Nanobody substitutions against Regulator of ribonuclease activity B

The target is Regulator of ribonuclease activity B from Humibacillus xanthopallidus.

Target sequence: MDAEHLLVFPDREAAELVAEQLEAAGLEGVRVVREALAGEDDSEAHEWAVHVRTPDEPAYAVEFLAIAERHDGWYDPHPHG

Starting nanobody, numbered sequentially rather than by an antibody scheme: QVQLQESGGGLVQAGGSLRLSCAASGGTSSIFAMAWFRQAPGKAREFAAGIDWSDGSTDYEDSVKGRFTISRDNAKNTMYLQMNSLKPEDTAVYYCAANVFSLEFMMSNPNIKGYWGKGTQVTVSS

Predicted structure:
């Protein structure tokens, strides 16, 4: 019934802002996780993932893609696959 | 935090005009749509007019089409509602709303939360 979504951002401020906005919109399961980039040993670069859970409705994927792109991020509709 | 501040409400005679303003401040870069909702005494809150912040497209509830015009000033993060040919039926508290979701999504999901102003009273006397 529920779907999990992952929005990934290049900086912490964007991720925290989006997470706050999703919580304000009443969405559940919102959390921000710092992720090291592949091959991160030589880089200080990290990605910032926002997790959120919704009812399984296609309109959310459209919305999350738009939100992620607005902040120079990307959206994963199937984060476990 | 996004904060919304409405202004421009008041008492006006039927057939008159008012212009409402809603200034948005805080983390407004995440706002995708803004809208006006209104709530008359004893009634549910209902959509009146909205604007997609990214491309400026607009939508209106049928009873206000042709009389109300929504617009924006991107530099000031302010939405306006020009209300002409006002009727006693337009009497309500008008609320500014903003959301990270698109206008289309807000209209299809009226119970979705988001940011809301405190409202401004519009009273139209006959």
């Amino acid at each position: 019934m529920d779907a999990e979504h992952l929005l990934v951002f290049p900086d912490r401020e964007a991720a925290e802002l989006v997470a706050e906005q999703l919580e304000a919109a009443g969405l559940e399961g919102v959390r921000v996780v710092r992720e090291a980039l592949a091959g991160e040993d030589d880089s200080e670069a990290h990605e910032w993932a926002v997790h959120v859970r919704t009812p399984d409705e296609p309109a959310y994927a459209v919305e999350f893609l738009a939100i992620a792109e607005r902040h120079d991020g990307w959206y994963d509709p199937h984060p476990h696959g | 935090q996004v904060q919304l501040q409405e202004s421009g409400g008041g008492l006006v005679q039927a057939g008159g005009s008012l212009r409402l303003s809603c200034a948005a401040s805080g983390g407004t870069s995440s706002i995708f749509a803004m809208a006006w909702f209104r709530q008359a005494p004893g009634k549910a809150r209902e959509f009146a007019a909205g604007i997609d912040w990214s491309d400026g497209s607009t939508d209106y509830e049928d009873s206000v089409k042709g009389r109300f015009t929504i617009s924006r000033d991107n530099a000031k993060n302010t939405m306006y509602l020009q209300m002409n040919s006002l009727k006693p039926e337009d009497t309500a508290v008008y609320y500014c709303a903003a959301n990270v979701f698109s206008l289309e999504f807000m209209m299809s999901n009226p119970n979705i939360k988001g940011y809301w102003g405190k409202g401004t009273q519009v009273t139209v006397s006959s």

All structures and binding effects described here are inferred by computation, not observed in experiments.

1. The first mutant combines F101N and I112S in CDR3. Binder F101 rests against target A25, L27, E63, F64 and I67, while binder I112 only grazes target A25. Predicted affinity after these substitutions stands far below that of the starting design, which remains the reference. The mutant cannot be placed on the target with confidence. Putting a small polar amide against a largely hydrophobic patch is the likely cause, although I112S may contribute.

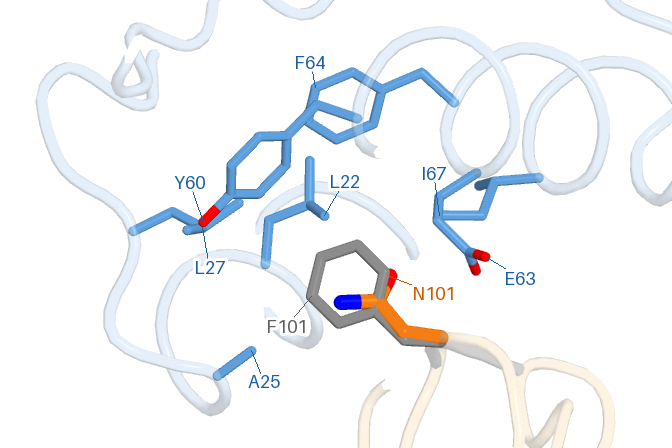
F101N laid onto the earlier pose near target L27, F64 and I67, with the old side chain gray, the new one orange and target residues blue. Here and below, any dashes link polar atoms that lie close in one sampled model; only those that persist from model to model count as bonds in the text.

2. The binder is altered by F105Y and G114V in CDR3. F105 lies against target A59, Y60 and E63, and G114 shares a backbone-to-backbone hydrogen bond with target A24. The modelled grip is greatly loosened. No reliable binding geometry emerges. Valine could crowd the close approach of the backbones, or the tyrosine hydroxyl could fit poorly, and the pair cannot distinguish these explanations.

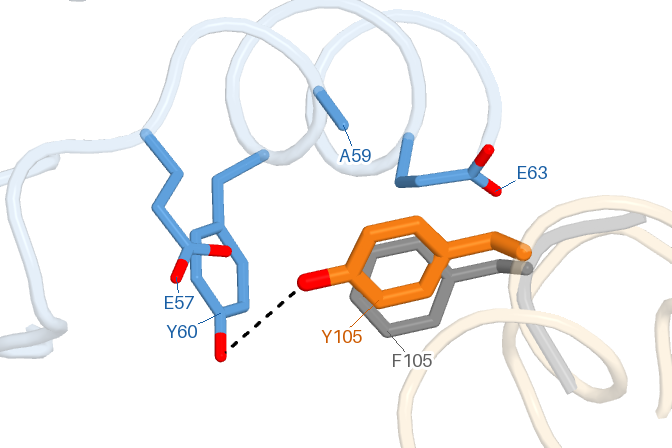
F105Y beside target E57, A59, Y60 and E63.

3. This mutant carries S30G in CDR1 and V100I in CDR3. S30 touches target L17 and hydrogen-bonds to target Q21, V100 meets target Q21 and I67, and both have backbone hydrogen bonds to target R70. The mutant is predicted to be the stronger binder and becomes the reference. G30 keeps only faint contacts, but I100 reaches target V18 and L22 as well as Q21 and I67, and binder F101 gains target L22. The longer side chain plausibly fills hydrophobic space between the target helices, outweighing the lost hydrogen bonds, though neither substitution is tested alone.

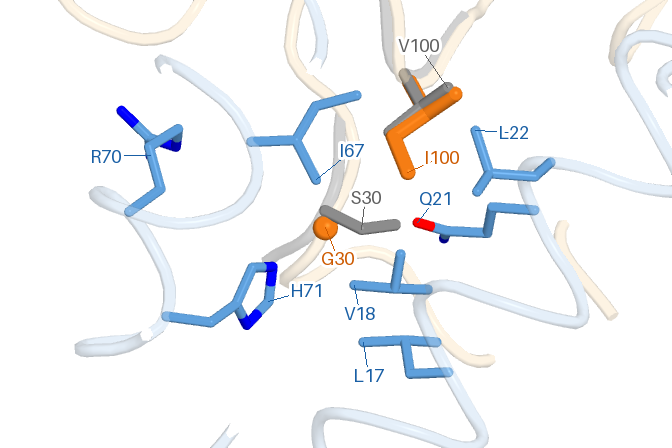
V100I and S30G with target L17, V18, Q21, L22, I67 and R70.

4. G30R and F105L replace a glycine that skims target L17, Q21 and H71 and the ring that covers target A59, Y60 and E63. Computed affinity falls far below that of the reference. R30 only brushes target R70, while L105 keeps target Y60 and E63 but loses A59. A long cation may be unwelcome beside the target's arginine, but this pair alone cannot assign the blame.

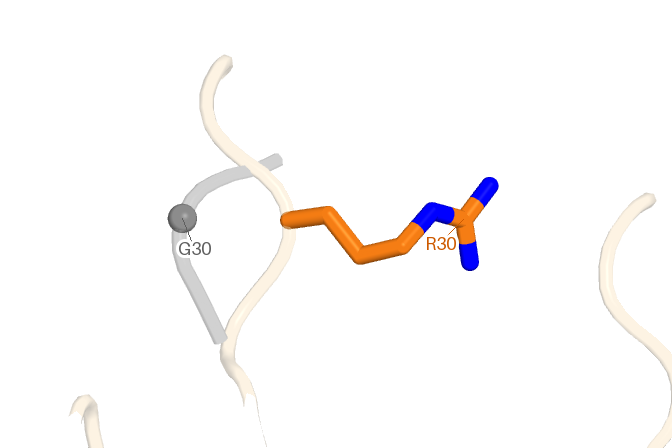
G30R with the old binder laid onto the new pose and no target residue close enough to draw.

5. N99S alters a CDR3 residue that has only marginal contact with target A25. The binder's predicted hold is much weakened. S99 has no stable target contact, and the losses spread: binder I100 leaves target V18, binder F101 leaves target L22, and binder Q1 loses a backbone hydrogen bond to target E20. This suggests that N99 supports the loop shape that presents its hydrophobic neighbors.

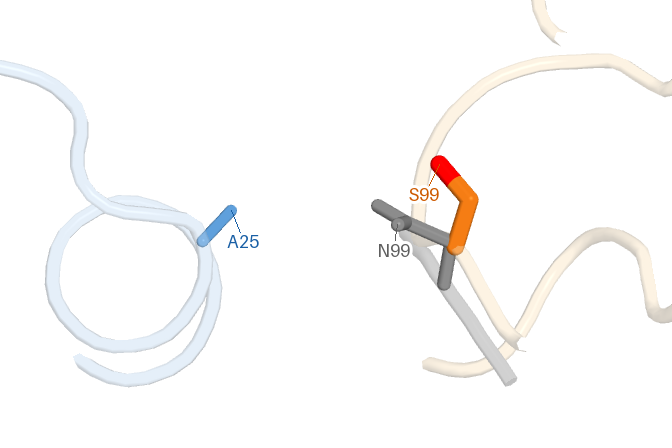
N99S beside target A25.

6. The next mutant pairs F101V with Y115Q. F101 now sits among target L22, A25, L27, Y60, E63, F64 and I67, while Y115, at the end of CDR3, leans on target Q21 and A24. The mutant is expected to be by far the weaker binder. Its position on the target is uncertain, so new contacts cannot be described. Removing both rings probably takes away too much packing surface, with the share of each unknown.

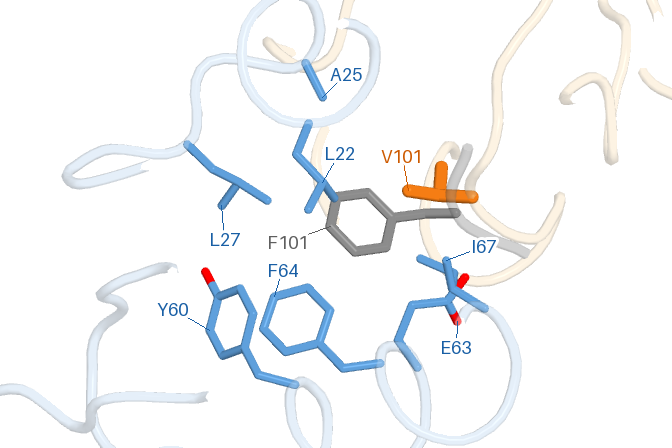
F101V among target L22, A25, L27, Y60, E63, F64 and I67.

7. F32A removes a CDR1 ring that lies against target A66 and R70. Predicted affinity rises above that of the reference, and F32A is carried forward with S30G and V100I. A32 scarcely reaches target R70, but binder S29 gains a backbone hydrogen bond to target Q21. The smaller side chain may let CDR1 settle more comfortably against the target, so a residue that makes contact is not necessarily helping.

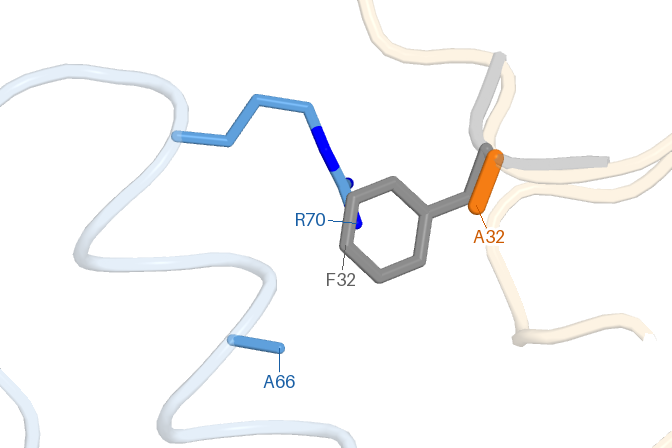
F32A beside target A66 and R70.

8. F105D puts a carboxylate in place of the ring resting on target A59, Y60 and E63. The computed grip is sharply loosened. D105 sits close to the negative charge of target E63, binder S102 loses its backbone hydrogen bond to that glutamate, and binder F101 loses target Y60. Charge repulsion and lost nonpolar surface probably combine to unsettle this stretch of CDR3.

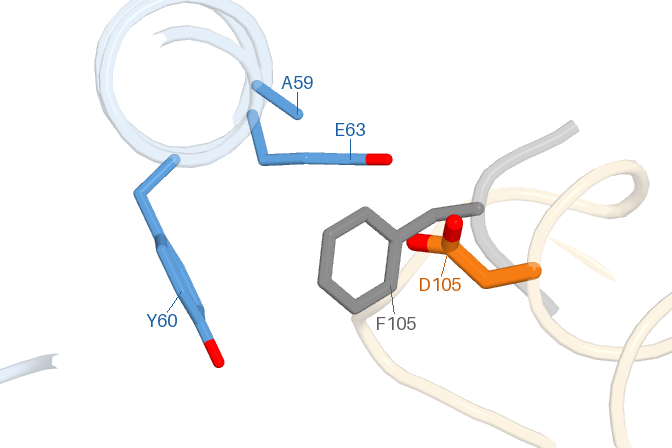
F105D with target A59, Y60 and E63.

9. The Y115L mutant exchanges the tyrosine lying on target Q21 and A24 for a branched aliphatic side chain. It is modelled as a much weaker binder than the reference. L115 retains only glancing contact with the same residues. Hydrophobicity alone seems insufficient here, and the reach and flat face of tyrosine may suit this helix surface better.

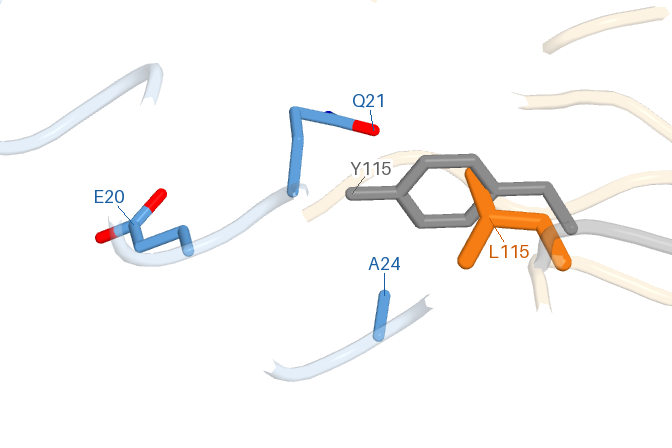
Y115L beside target E20, Q21 and A24.

10. A32D introduces an acid where alanine lightly touches target R70. Affinity is predicted to stand below that of the reference. D32 lies against target R70 and forms a salt bridge with it, but binder G30 loses the backbone hydrogen bond that it makes to this arginine in the reference. The new ion pair may not repay that loss and the cost of stripping water from a carboxylate.

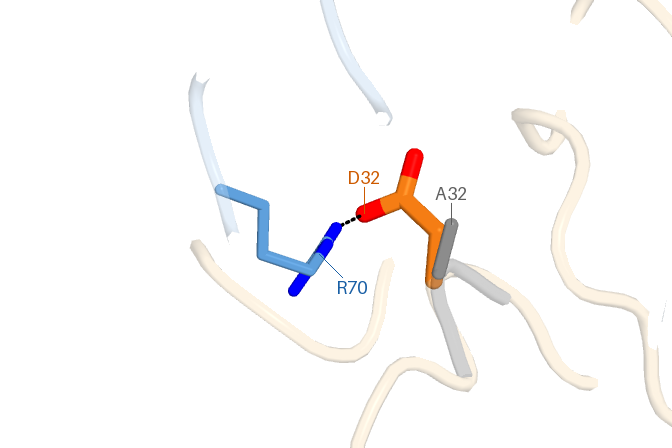
A32D beside target R70.

11. The binder is altered by S102V, at a CDR3 serine that hydrogen-bonds to target E63 through both backbone and side chain. Its predicted grip stays about as it was, and the reference keeps serine. V102 preserves only the backbone bond. Elsewhere, binder I31 gains contact with target Q21, binder I100 and Y115 gain hydrogen bonds to target R70 and E20 respectively, and binder K113 loses target G26. The hydroxyl appears dispensable, or these adjustments compensate for it.

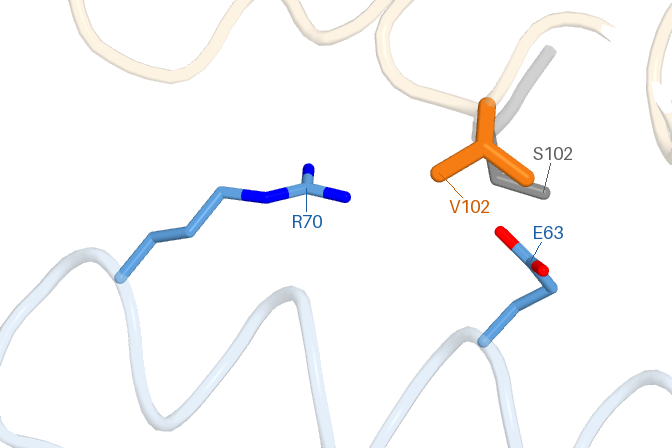
S102V with target E63 and R70.

12. This mutant carries F105L alone, replacing the ring against target A59, Y60 and E63. It is computed to be neither clearly stronger nor weaker, and F105 is retained. L105 holds target Y60 and E63, and binder N109 gains a hydrogen bond to target Y60. A sizeable nonpolar side chain apparently suffices. This points toward G30R as the liability in mutant 4, although that mutant comes from an earlier reference.

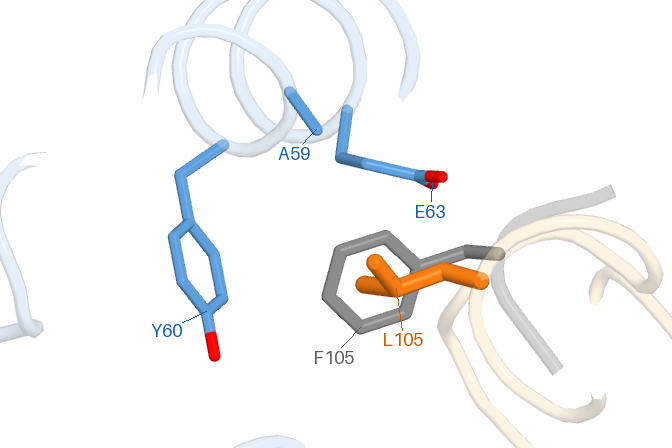
F105L with target A59, Y60 and E63.

13. K113F replaces a CDR3 lysine that runs along target A25 and G26, where a helix gives way to a loop. Modelled affinity drops far below that of the reference. F113 merely skims target A24, A25 and G26. Binder G114 loses its backbone bond to target A24 and binder F101 loses target Y60, although binder I100 gains a backbone bond to target R70. A rigid ring probably cannot follow this surface as the flexible lysine does.

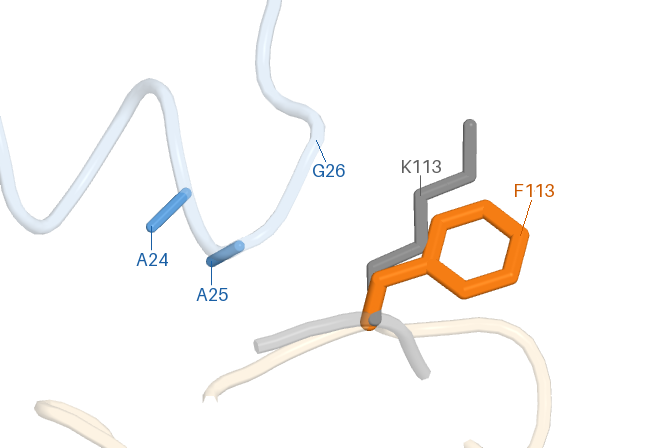
K113F beside target A24, A25 and G26.

14. F101M and F105L alter both the ring nested among target L22, L27, F64, I67 and their neighbors and the ring on target A59, Y60 and E63. The expected hold on the target is greatly weakened. M101 retains only target Y60 and E63, and L105 hardly reaches target E63. Since F105L alone is tolerated in this reference, the loss likely comes from methionine failing to fill the patch, by itself or in combination with the leucine.

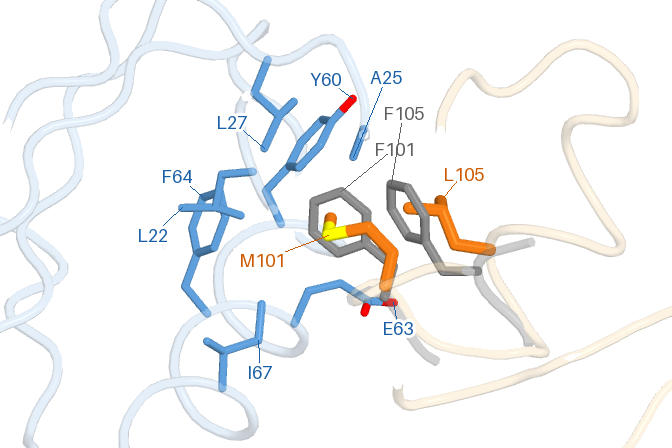
F101M and F105L with target L22, L27, Y60, E63, F64 and I67.

15. The D52R mutant reverses the charge of a CDR2 residue that has no persistent contact with the target. It is predicted to be the stronger binder and becomes the reference. R52 makes no persistent contact either, so the contacts do not explain the gain. Longer-range attraction to this acidic target is one untested possibility.

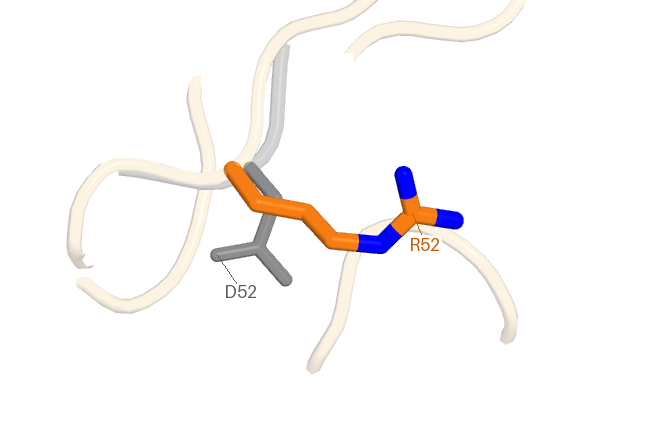
D52R, with no target residue close enough to draw.

16. I31W enlarges a CDR1 residue that just grazes target Q21. Computed affinity stands below that of the reference, so I31 stays. W31 also only grazes target Q21, adding bulk without new packing. The contacts offer no clear reason for the decline.

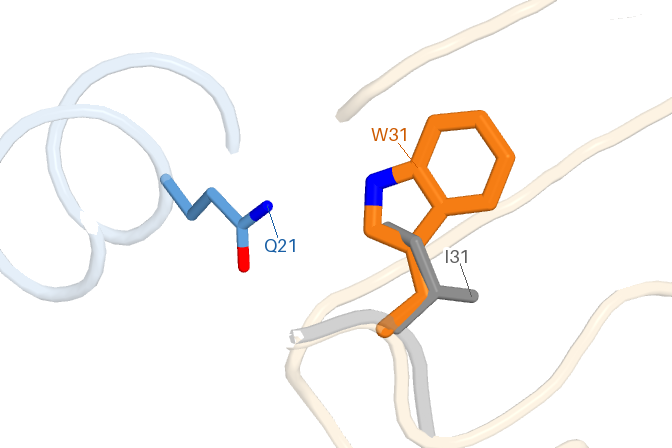
I31W beside target Q21.

17. The binder is altered by F101K, at the ring surrounded by target L22, A25, L27, Y60, E63, F64 and I67. Its predicted grip is severely loosened. No dependable arrangement of the complex is found. Lysine would bring a charge into a mostly nonpolar site while giving up the ring's broad surface. This single substitution supports the view that losing F101 also harms mutants 1, 6 and 14.

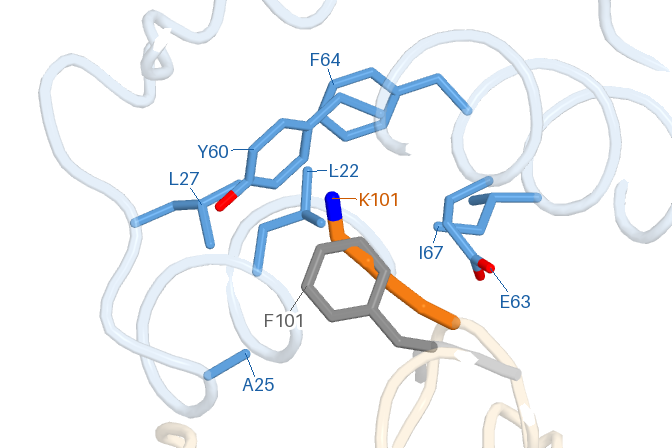
F101K laid onto the earlier pose among target L22, L27, Y60, E63, F64 and I67.

18. This mutant combines N99D and Y115R. N99 is in slight contact with target A25, and Y115 rests on target Q21 and A24. The mutant is modelled as much the weaker binder. D99 still brushes target A25, while R115 only skims target E20 and A24. Binder F101 loses target A25 and Y60, and binder G114 loses its backbone bond to target A24. Either substitution could unseat CDR3, as both positions are sensitive when changed singly to other residues.

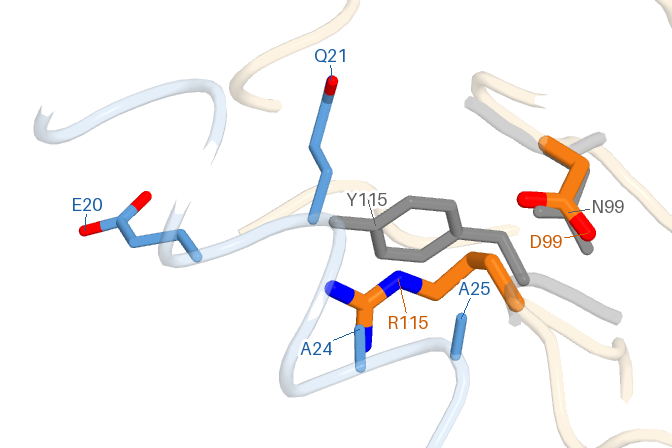
Y115R and N99D with target E20, Q21, A24 and A25.

The best design overall is mutant 15, which carries S30G, F32A, D52R and V100I. It is predicted to bind far better than the starting nanobody, and its interface is modelled with confidence.

Final sequence: QVQLQESGGGLVQAGGSLRLSCAASGGTSGIAAMAWFRQAPGKAREFAAGIRWSDGSTDYEDSVKGRFTISRDNAKNTMYLQMNSLKPEDTAVYYCAANIFSLEFMMSNPNIKGYWGKGTQVTVSS

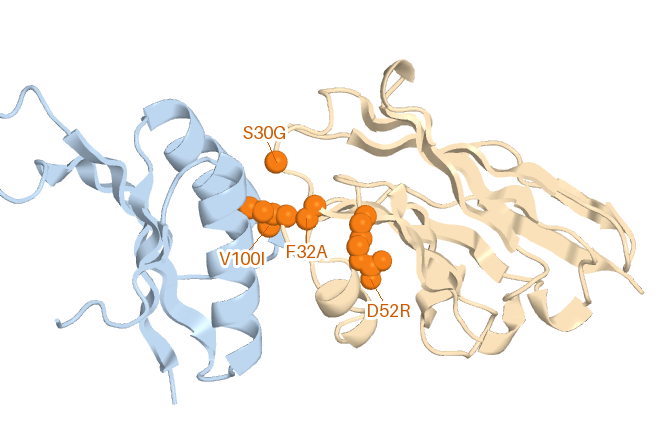
The whole final complex, with the target pale blue, the binder pale orange and the side chains that differ from the start as orange spheres.

The predictions favor a binder whose CDR3 covers the hydrophobic patch between the target helices bearing V18 and L22 on one side and F64 and I67 on the other. Binder F101 is the center of that contact, and every mutant that replaces it fares far worse. Isoleucine at binder position 100 extends the packing, though its benefit is seen only together with S30G. Position 105 needs a nonpolar side chain against target Y60 and E63, with phenylalanine and leucine about equal.

Around this core, the predictions favor keeping binder Y115 on target Q21 and A24, binder K113 and G114 along the end of that helix, and binder N99 as a probable loop support. Position 102 accepts serine or valine, both of which keep the backbone bond to target E63. In CDR1, small residues at 30 and 32 accompany backbone hydrogen bonds to target Q21 and R70. In CDR2, arginine is preferred to aspartate at 52 for reasons that remain unclear.

The substitutions to avoid, on these predictions, put charge at binder position 101, an acid at 105 beside target E63, a bulky ring at 31 or 113, or leucine at 115. An acid at 32 is also disfavored, even though it forms a salt bridge with target R70.